# Side-chain fit in a minibinder for a Halioxenophilus regulator

The target was an HTH-type transcriptional regulator from Halioxenophilus, possibly one domain of the full protein. The starting design was an 87-residue minibinder with two helices joined by an acidic loop, and it had no well-defined position on the target. All structures and outcomes described here were predicted by computation, and none was measured.

Target sequence: MSNDNLNEAEMQFVNAFSALLAPWGLAPATGKVLGFLFLKQKPVSVDEIAGALKMSRVGAWNSAKGLEAFGHIRSTTLSGTKKVLYSPSSDYSAVLVQQAQLIGSVGNLLRNCAENIAEDSEAMDALSKRAHVYTALCHSMITKLEELMAEVSKG

Starting design: MDSDEKRERLARYSKILPKIYRLIKRAFGETVEDIEEIIREAGADDGGGDDDDDDDDLDADLPEVPPLVKDFFLTLLLIYFQARFAR

Co-folded model of the target and the binder:
């Protein structure tokens, strides 16, 4: 029987992890699930999450699905079963590139609207300015990603 | 993993967590400043306000930005955590 209970230090870590992520838009329960998965570093089921964090199975499932939808965790199915296991992503860089590219795509859409849909020069100018902001944001995000990945690679 | 190794790993994570957070929060703030300057240069709504209240307070609210931007920097936090947790 595996030990699913968290000791005091582990719970303090999970709570601190969750508190640091709240300003970034994660609900407290969702932040705790993410912190638990980082602490475990092994694939775990919804039942294990619920048991360790003392939350309902539905609550753990909702938090895990939300994290998975944004690419913050991944799921796999245990071979030969229908059991779903969750773990931290092994490669967040693909997720980051996709997120930055989405911002760039919004910029491209706005630019296309300025050129092809805008009814007058005021509308065209407003759309073009917004498109420029999104394009610049995409560039800045990619630059920050490249800088931070270089730091991680150095060790 | 025995309980001593588990405890030492947890202590390391707890010490590293705020340092990584401050690094990512600074990168986020720099990105926001870049975008605000681009908006100002475009001639949009430049009130000339002075927002000189930055610090390293971990509990301070973040500037208002599109949710996807916050999600991007949250994901950068996760990259750094995972890289450090693997060591």
């Amino acid at each position: 029987m595996s030990n699913d209970n968290l000791n005091e230090a582990e719970m303090q870590f999970v709570n601190a992890f969750s508190a640091l992520l709240a300003p970034w838009g994660l609900a407290p329960a969702t932040g705790k699930v993410l912190g638990f998965l980082f602490l475990k570093q092994k694939p775990v089921s919804v039942d294990e999450i619920a048991g360790a964090l003392k939350m309902s199975r539905v609550g753990a499932w909702n938090s895990a699905k939300g994290l998975e939808a944004f690419g913050h965790i991944r799921s796999t199915t245990l071979s030969g079963t229908k059991k779903v296991l969750y773990s931290p992503s092994s490669d967040y860089s693909a997720v980051l590139v996709q997120q930055a590219q989405l911002i760039g795509s919004v910029g491209n859409l706005l630019r296309n609207c300025a050129e092809n849909i805008a009814e007058d020069s005021e509308a065209m100018d407003a759309l073009s300015k917004r498109a420029h902001v999104y394009t610049a944001l995409c560039h800045s995000m990619i630059t920050k990603l490249e800088e931070l990945m270089a730091e991680v690679s150095k060790g | 993993m025995d309980s001593d190794e588990k405890r030492e790993r947890l202590a390391r994570y707890s010490k590293i967590l705020p340092k990584i957070y401050r690094l990512i929060k600074r990168a986020f703030g720099e990105t926001v400043e870049d975008i605000e300057e681009i908006i100002r240069e475009a001639g949009a709504d430049d009130g000339g306000g002075d927002d000189d209240d930055d610090d390293d307070d971990l509990d301070a609210d973040l500037p208002e930005v599109p949710p996807l931007v916050k999600d991007f920097f949250l994901t950068l936090l996760l990259i750094y955590f995972q890289a450090r947790f693997a060591r």

Each mutant was made from, and compared with, the best design up to that point, called the parent sequence.

## 1. F72R and A83T

Both edits lay in the binder's second helix, where neither old residue had contacts that could be assigned. I'd call the pair a predicted loss for binding. The mutant also lacked a reliable placement, so contacts could not explain the decline, and the starting design remained the parent sequence.

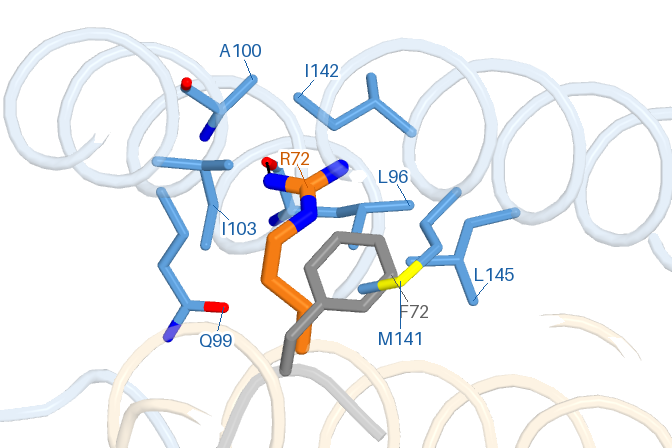
Binder edit F72R with target L96, I103 and M141, showing the old side chain in gray, the new in orange and target residues in blue. Each close-up shows one of several predicted models, with close polar atoms joined by dashes; some don't hold up in repeat predictions, and the text doesn't count them.

## 2. D71Y and L78Y

Tyrosines replaced an aspartate and a leucine in the second helix, both without known partners. The predicted effect on binding was neutral. This mutant did settle into place, with Y71 against target L26 and F70, and Y78 against target L34, F38 and P88. The rings had found hydrophobic surface without a net benefit, and were not kept.

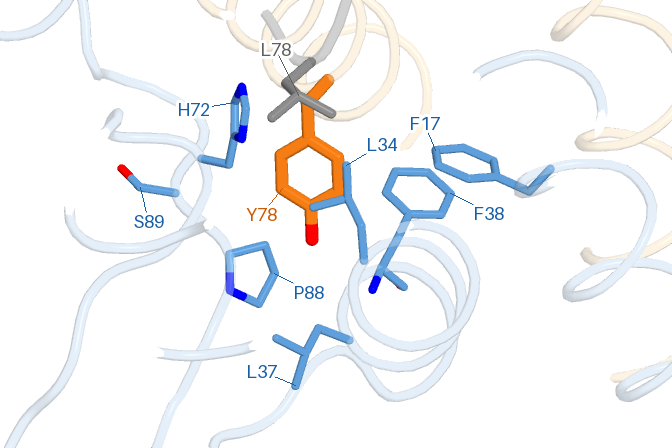
Binder edit L78Y with target L34, F38 and P88.

## 3. A27G and F72R

F72R returned alongside a glycine in the first helix, with the parent sequence still unplaced. In summary, the prediction was a setback. No dependable interface emerged, and the pair was dropped. Glycine tends to weaken helices, but both declines so far shared R72, which was never tested alone.

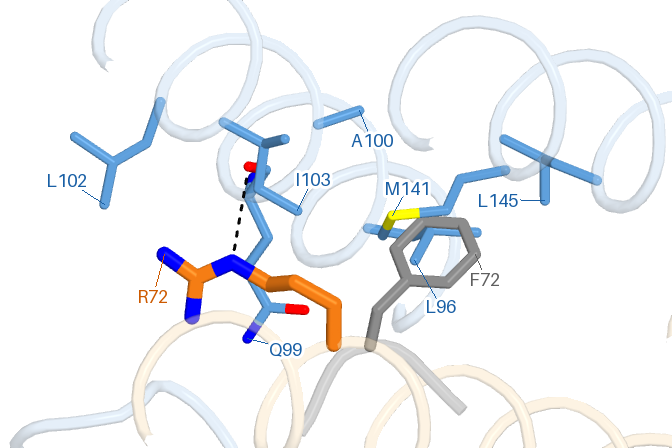
Binder edit F72R with target L96, A100 and M141.

## 4. F28I and F72Y

One phenylalanine in each helix was replaced, neither with established contacts. After these edits, the binder was predicted to bind more loosely. Its position stayed uncertain, leaving no way to tell whether the lost ring at 28 or the added hydroxyl at 72 mattered. Neither was retained.

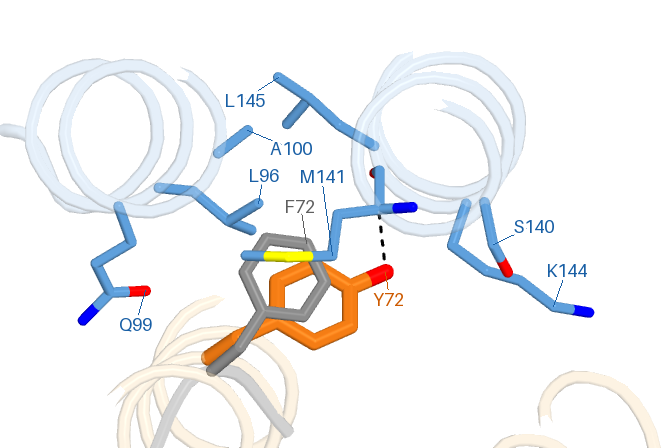
Binder edit F72Y with target L96, M141 and L145.

## 5. F85M

F85, near the end of the second helix, likewise had no defined partner. For the F85M mutant, the modelled interface bound better. The binder now sat in a definite position, with M85 against target F38. A flexible methionine probably fitted there more easily than a rigid ring. This mutant became the parent sequence.

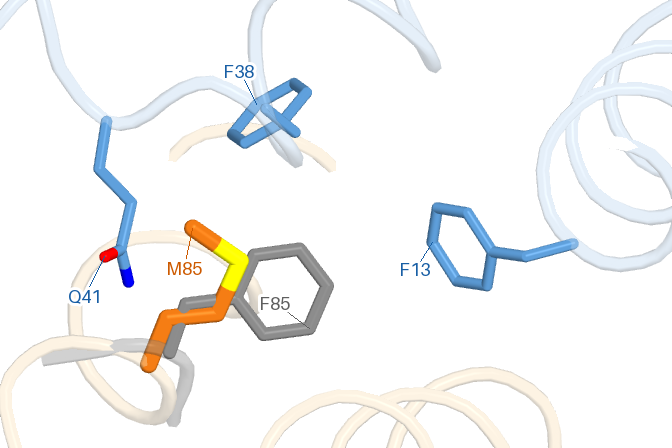
Binder edit F85M with target F13, F38 and Q41.

## 6. F28R

Binder F28, in the first helix, lay against target W24. I'd call its replacement by arginine a heavy predicted loss. The binder no longer held a clear position, and the edit was rejected. Together with the earlier mutant carrying F28I, this suggested that target W24 was best met by an aromatic ring.

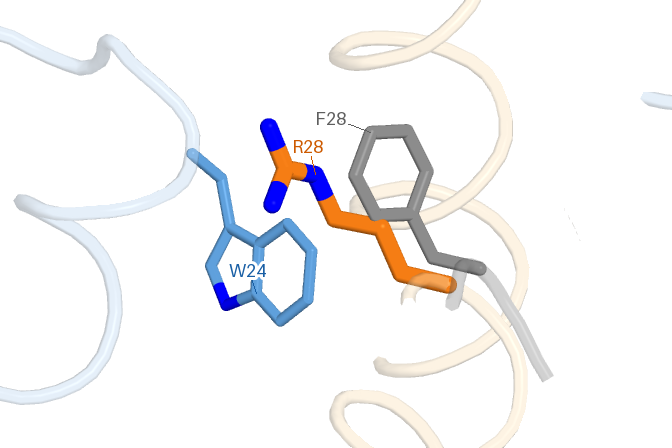
Binder edit F28R with target W24.

## 7. L17M

Binder L17, in the first helix, touched target F13, F17 and L20. The computed effect of methionine was unfavorable for binding, and leucine stayed. M17 kept the same partners, but contacts shifted elsewhere. The second helix gained interactions with target Y92 and Q99, while the binder lost packing on target A136, S140 and K144. Leucine's branched shape may have seated the helices better.

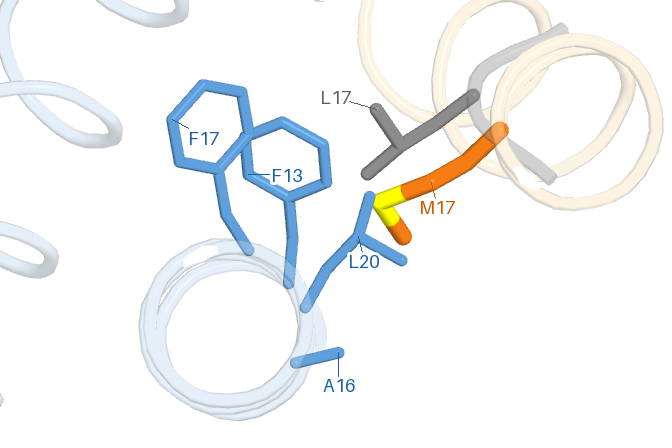
Binder edit L17M with target F13, F17 and L20.

## 8. K6R, L17Y, L78I and R87V

Binder K6 formed a salt bridge with target E10, and the terminal R87 hydrogen-bonded to the backbone of target G155. Binder L17 met target F13, F17 and L20, while binder L78 met target L34, F38 and H72. Overall, the four edits were a predicted setback. The placement became unreliable and all were discarded. Reshaping two packed leucines was a plausible cause, though no edit was isolated.

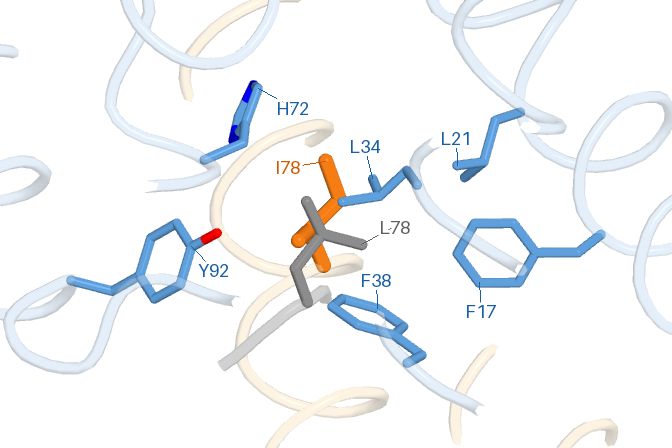
Binder edit L78I with target F17, L34, F38 and H72.

## 9. I35M, A42L, F72Y and I79M

In the first helix, I35 touched target V133, A136 and L137, and A42 touched target K129. In the second, F72 lay on target L96 and M141, and I79 on target Y92 and L96. After these edits, the binder was expected to bind far more tightly, and the mutant became the parent sequence.

M35 kept target V133 and L137, while L42 added target H132 and a backbone hydrogen bond to target K129. Y72 added target A100 and a hydrogen bond to the backbone of target M141. M79 extended to target S93, L145, L148 and M149. Longer side chains probably filled this largely hydrophobic surface more completely. No edit could take sole credit, and F72Y had already appeared in a mutant that fared worse.

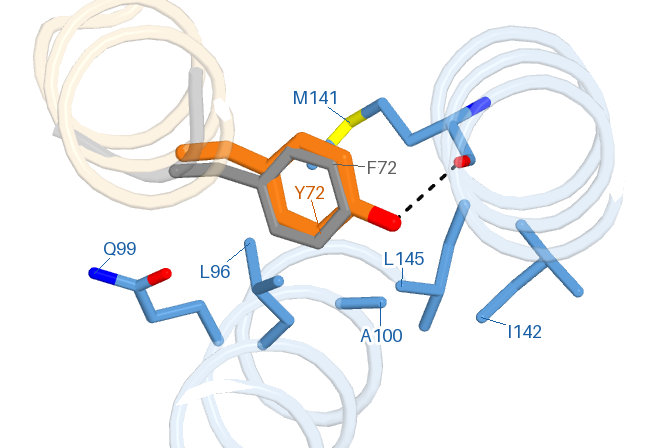
Binder edit F72Y with target L96, A100 and M141.

## 10. L17E, L68I, D71E and Y80E

Binder L17 rested on target F17 and L20. In the second helix, L68 touched target I103, D71 touched target F70, and Y80 touched target L148 and V152. For this mutant, the modelled interface bound far worse. No trustworthy placement remained, and the set was rejected. Glutamates at 17 and 80 would have pressed charge against nonpolar surface, a likely cost because charged groups must shed water to be buried.

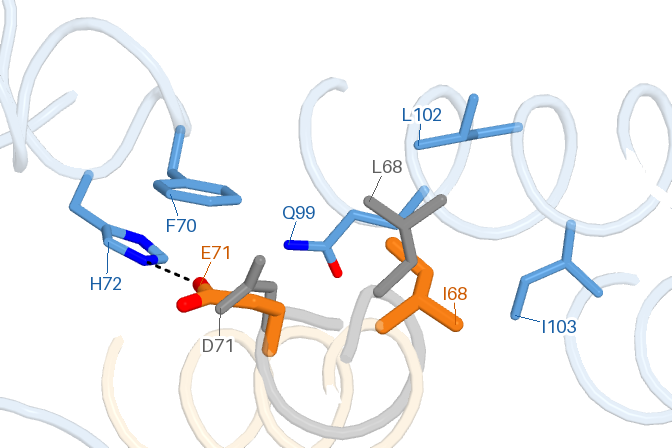
Binder edits D71E and L68I with target F70, Q99 and I103.

## 11. Y21A and L76A

Binder Y21, in the first helix, touched target L20 and W24 and hydrogen-bonded to the latter. Binder L76, in the second, touched target L96, L145 and L148. I'd call the two alanines a predicted win, and they entered the parent sequence.

A21 retained only target L20, and A76 only target L145. Elsewhere, binder L23 reached target L148, binder R26 formed a salt bridge with target E151, and binder D34 met target S140. Other contacts disappeared, including the salt bridge from binder E30 to target K144. Removing bulk may have let the helices settle differently, although the contacts alone did not explain the gain.

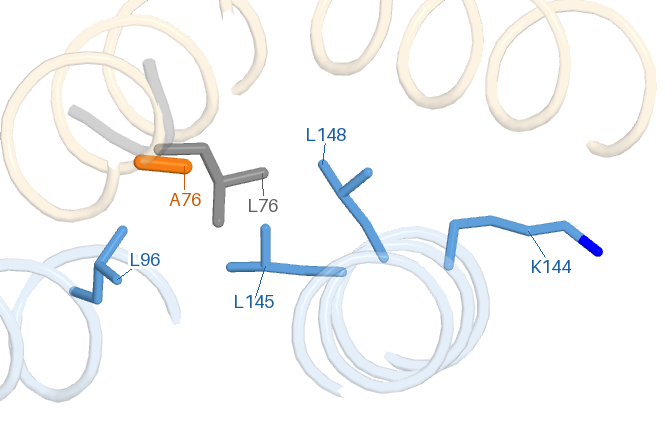
Binder edit L76A with target L96, L145 and L148.

## 12. K25R

Binder K25, in the first helix, only grazed target W24. Arginine's predicted effect on binding was neutral, and it was not adopted. R25 brushed target P23 and W24, and binder L62 gained packing on both. Exchanging one positive side chain for another probably mattered little at so marginal a contact.

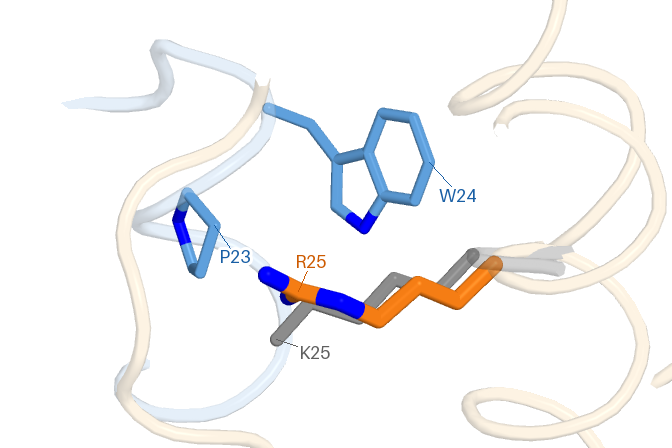
Binder edit K25R with target P23 and W24.

## 13. L23Y and L78K

Binder L23 touched target L148, while binder L78 sat among target F17, L34, F38, H72 and Y92. The pair amounted to a large predicted setback and was discarded. Y23 kept its partner. K78 hydrogen-bonded to target H72 but lost target F17, and the salt bridges from binder R26 and D34 vanished. Burying lysine in a mostly nonpolar pocket was the likelier cause, since the mutant with uncharged tyrosine there had fared no worse than its parent sequence.

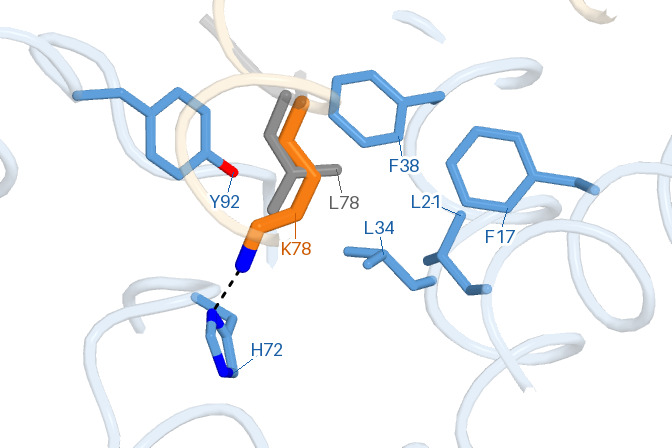
Binder edit L78K with target F17, F38, H72 and Y92.

## 14. Q82K and A83K

In the second helix, Q82 touched target F38 and Y92 and hydrogen-bonded to the backbone of target S89, while A83 had no lasting partner. After these edits, the binder was expected to bind about as before. K82 reproduced glutamine's contacts, and K83 only skimmed target M149. Lysine apparently supplied a similar stalk and hydrogen-bond donor at 82. The parent sequence stood.

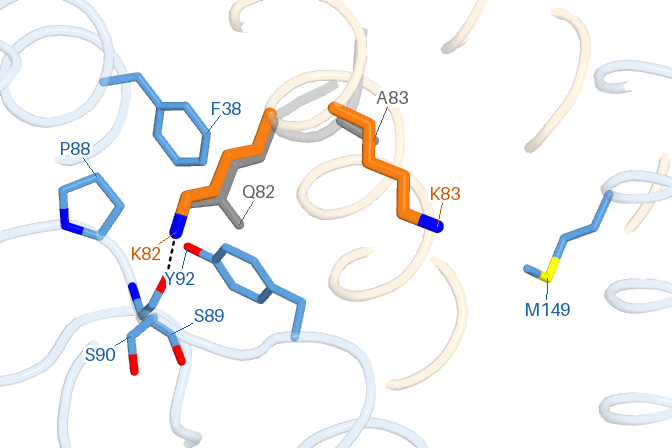
Binder edits Q82K and A83K with target F38, S89, Y92 and M149.

## 15. K25R and T31V

Both positions lay in the first helix, where K25 grazed target W24 and T31 touched target M141. For this mutant, the modelled interface bound no differently. R25 now rested on target W24, and V31 on target S140, M141 and K144. Valine closely matches threonine in shape, which may explain why the added contacts changed little. Neither edit was kept.

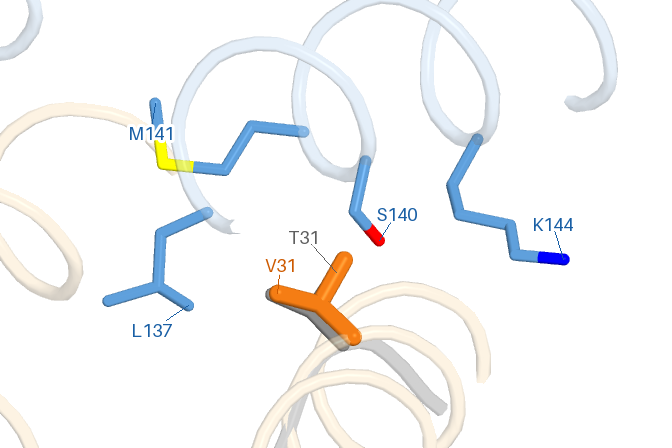
Binder edit T31V with target S140, M141 and K144.

## 16. L17V, I38A, V69A and Y72W

In the first helix, L17 touched target F17 and L20, and I38 touched target A136. In the second, V69 touched target L137 and M141, and Y72 touched target L96, M141 and L145. I'd call this set a large predicted loss, and it was rejected. V17 lost target F17, and both alanines made only glancing contact. W72 reached target Q99 and K144 and hydrogen-bonded to the backbone of target L96. The shortened side chains probably left gaps, though crowding by tryptophan could not be excluded.

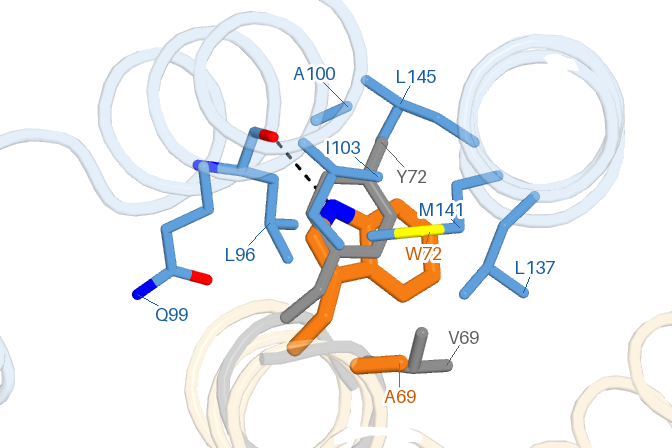
Binder edits Y72W and V69A with target L96, L137, M141 and L145.

## The resulting design

The best design was mutant 11, which carried Y21A, I35M, A42L, F72Y, L76A, I79M and F85M. It had a confidently modelled interface and was predicted to bind far better than the starting design.

Final sequence: MDSDEKRERLARYSKILPKIARLIKRAFGETVEDMEEIIRELGADDGGGDDDDDDDDLDADLPEVPPLVKDYFLTALLMYFQARMAR

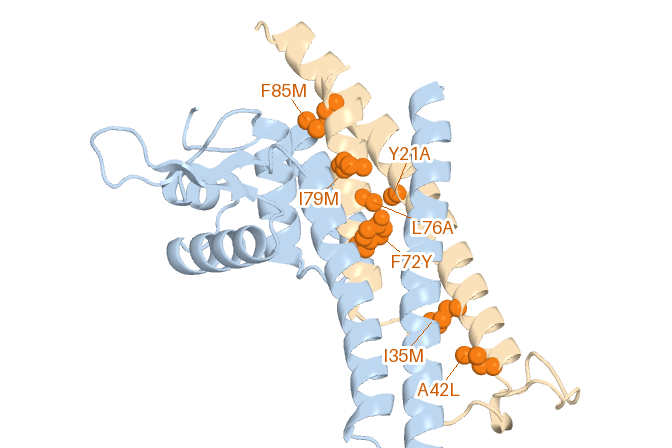
The final complex, with the target in pale blue, the binder in pale orange and the changed side chains as orange spheres.

## What the target wants

The predictions favored broad hydrophobic packing from both binder helices. On one side, they favored leucine at binder 17 against target F17 and L20, phenylalanine at 28 against target W24, an uncharged residue such as leucine at 78 among target L34, F38 and Y92, and methionine at 85 against target F38.

Toward the target's later helices, they favored a combination of binder M35 on target V133 and L137, binder L42 on target K129 and H132, binder Y72 between target L96 and M141, and binder M79 on target Y92 and L96. Alanines at binder 21 and 76 were favored as a pair. Polar contacts accompanied this packing, including salt bridges from binder R26 to target E151 and from binder D34 to target K144.

The predictions argued against charge at binder 28 and, less directly, at 17, 72, 78 and 80. They also disfavored every mutant that replaced binder L17, including the one that shortened I38 and V69 as well. Binder 25, 31, 82 and 83 tolerated the substitutions tried, and extra contacts alone did not reliably improve predicted binding.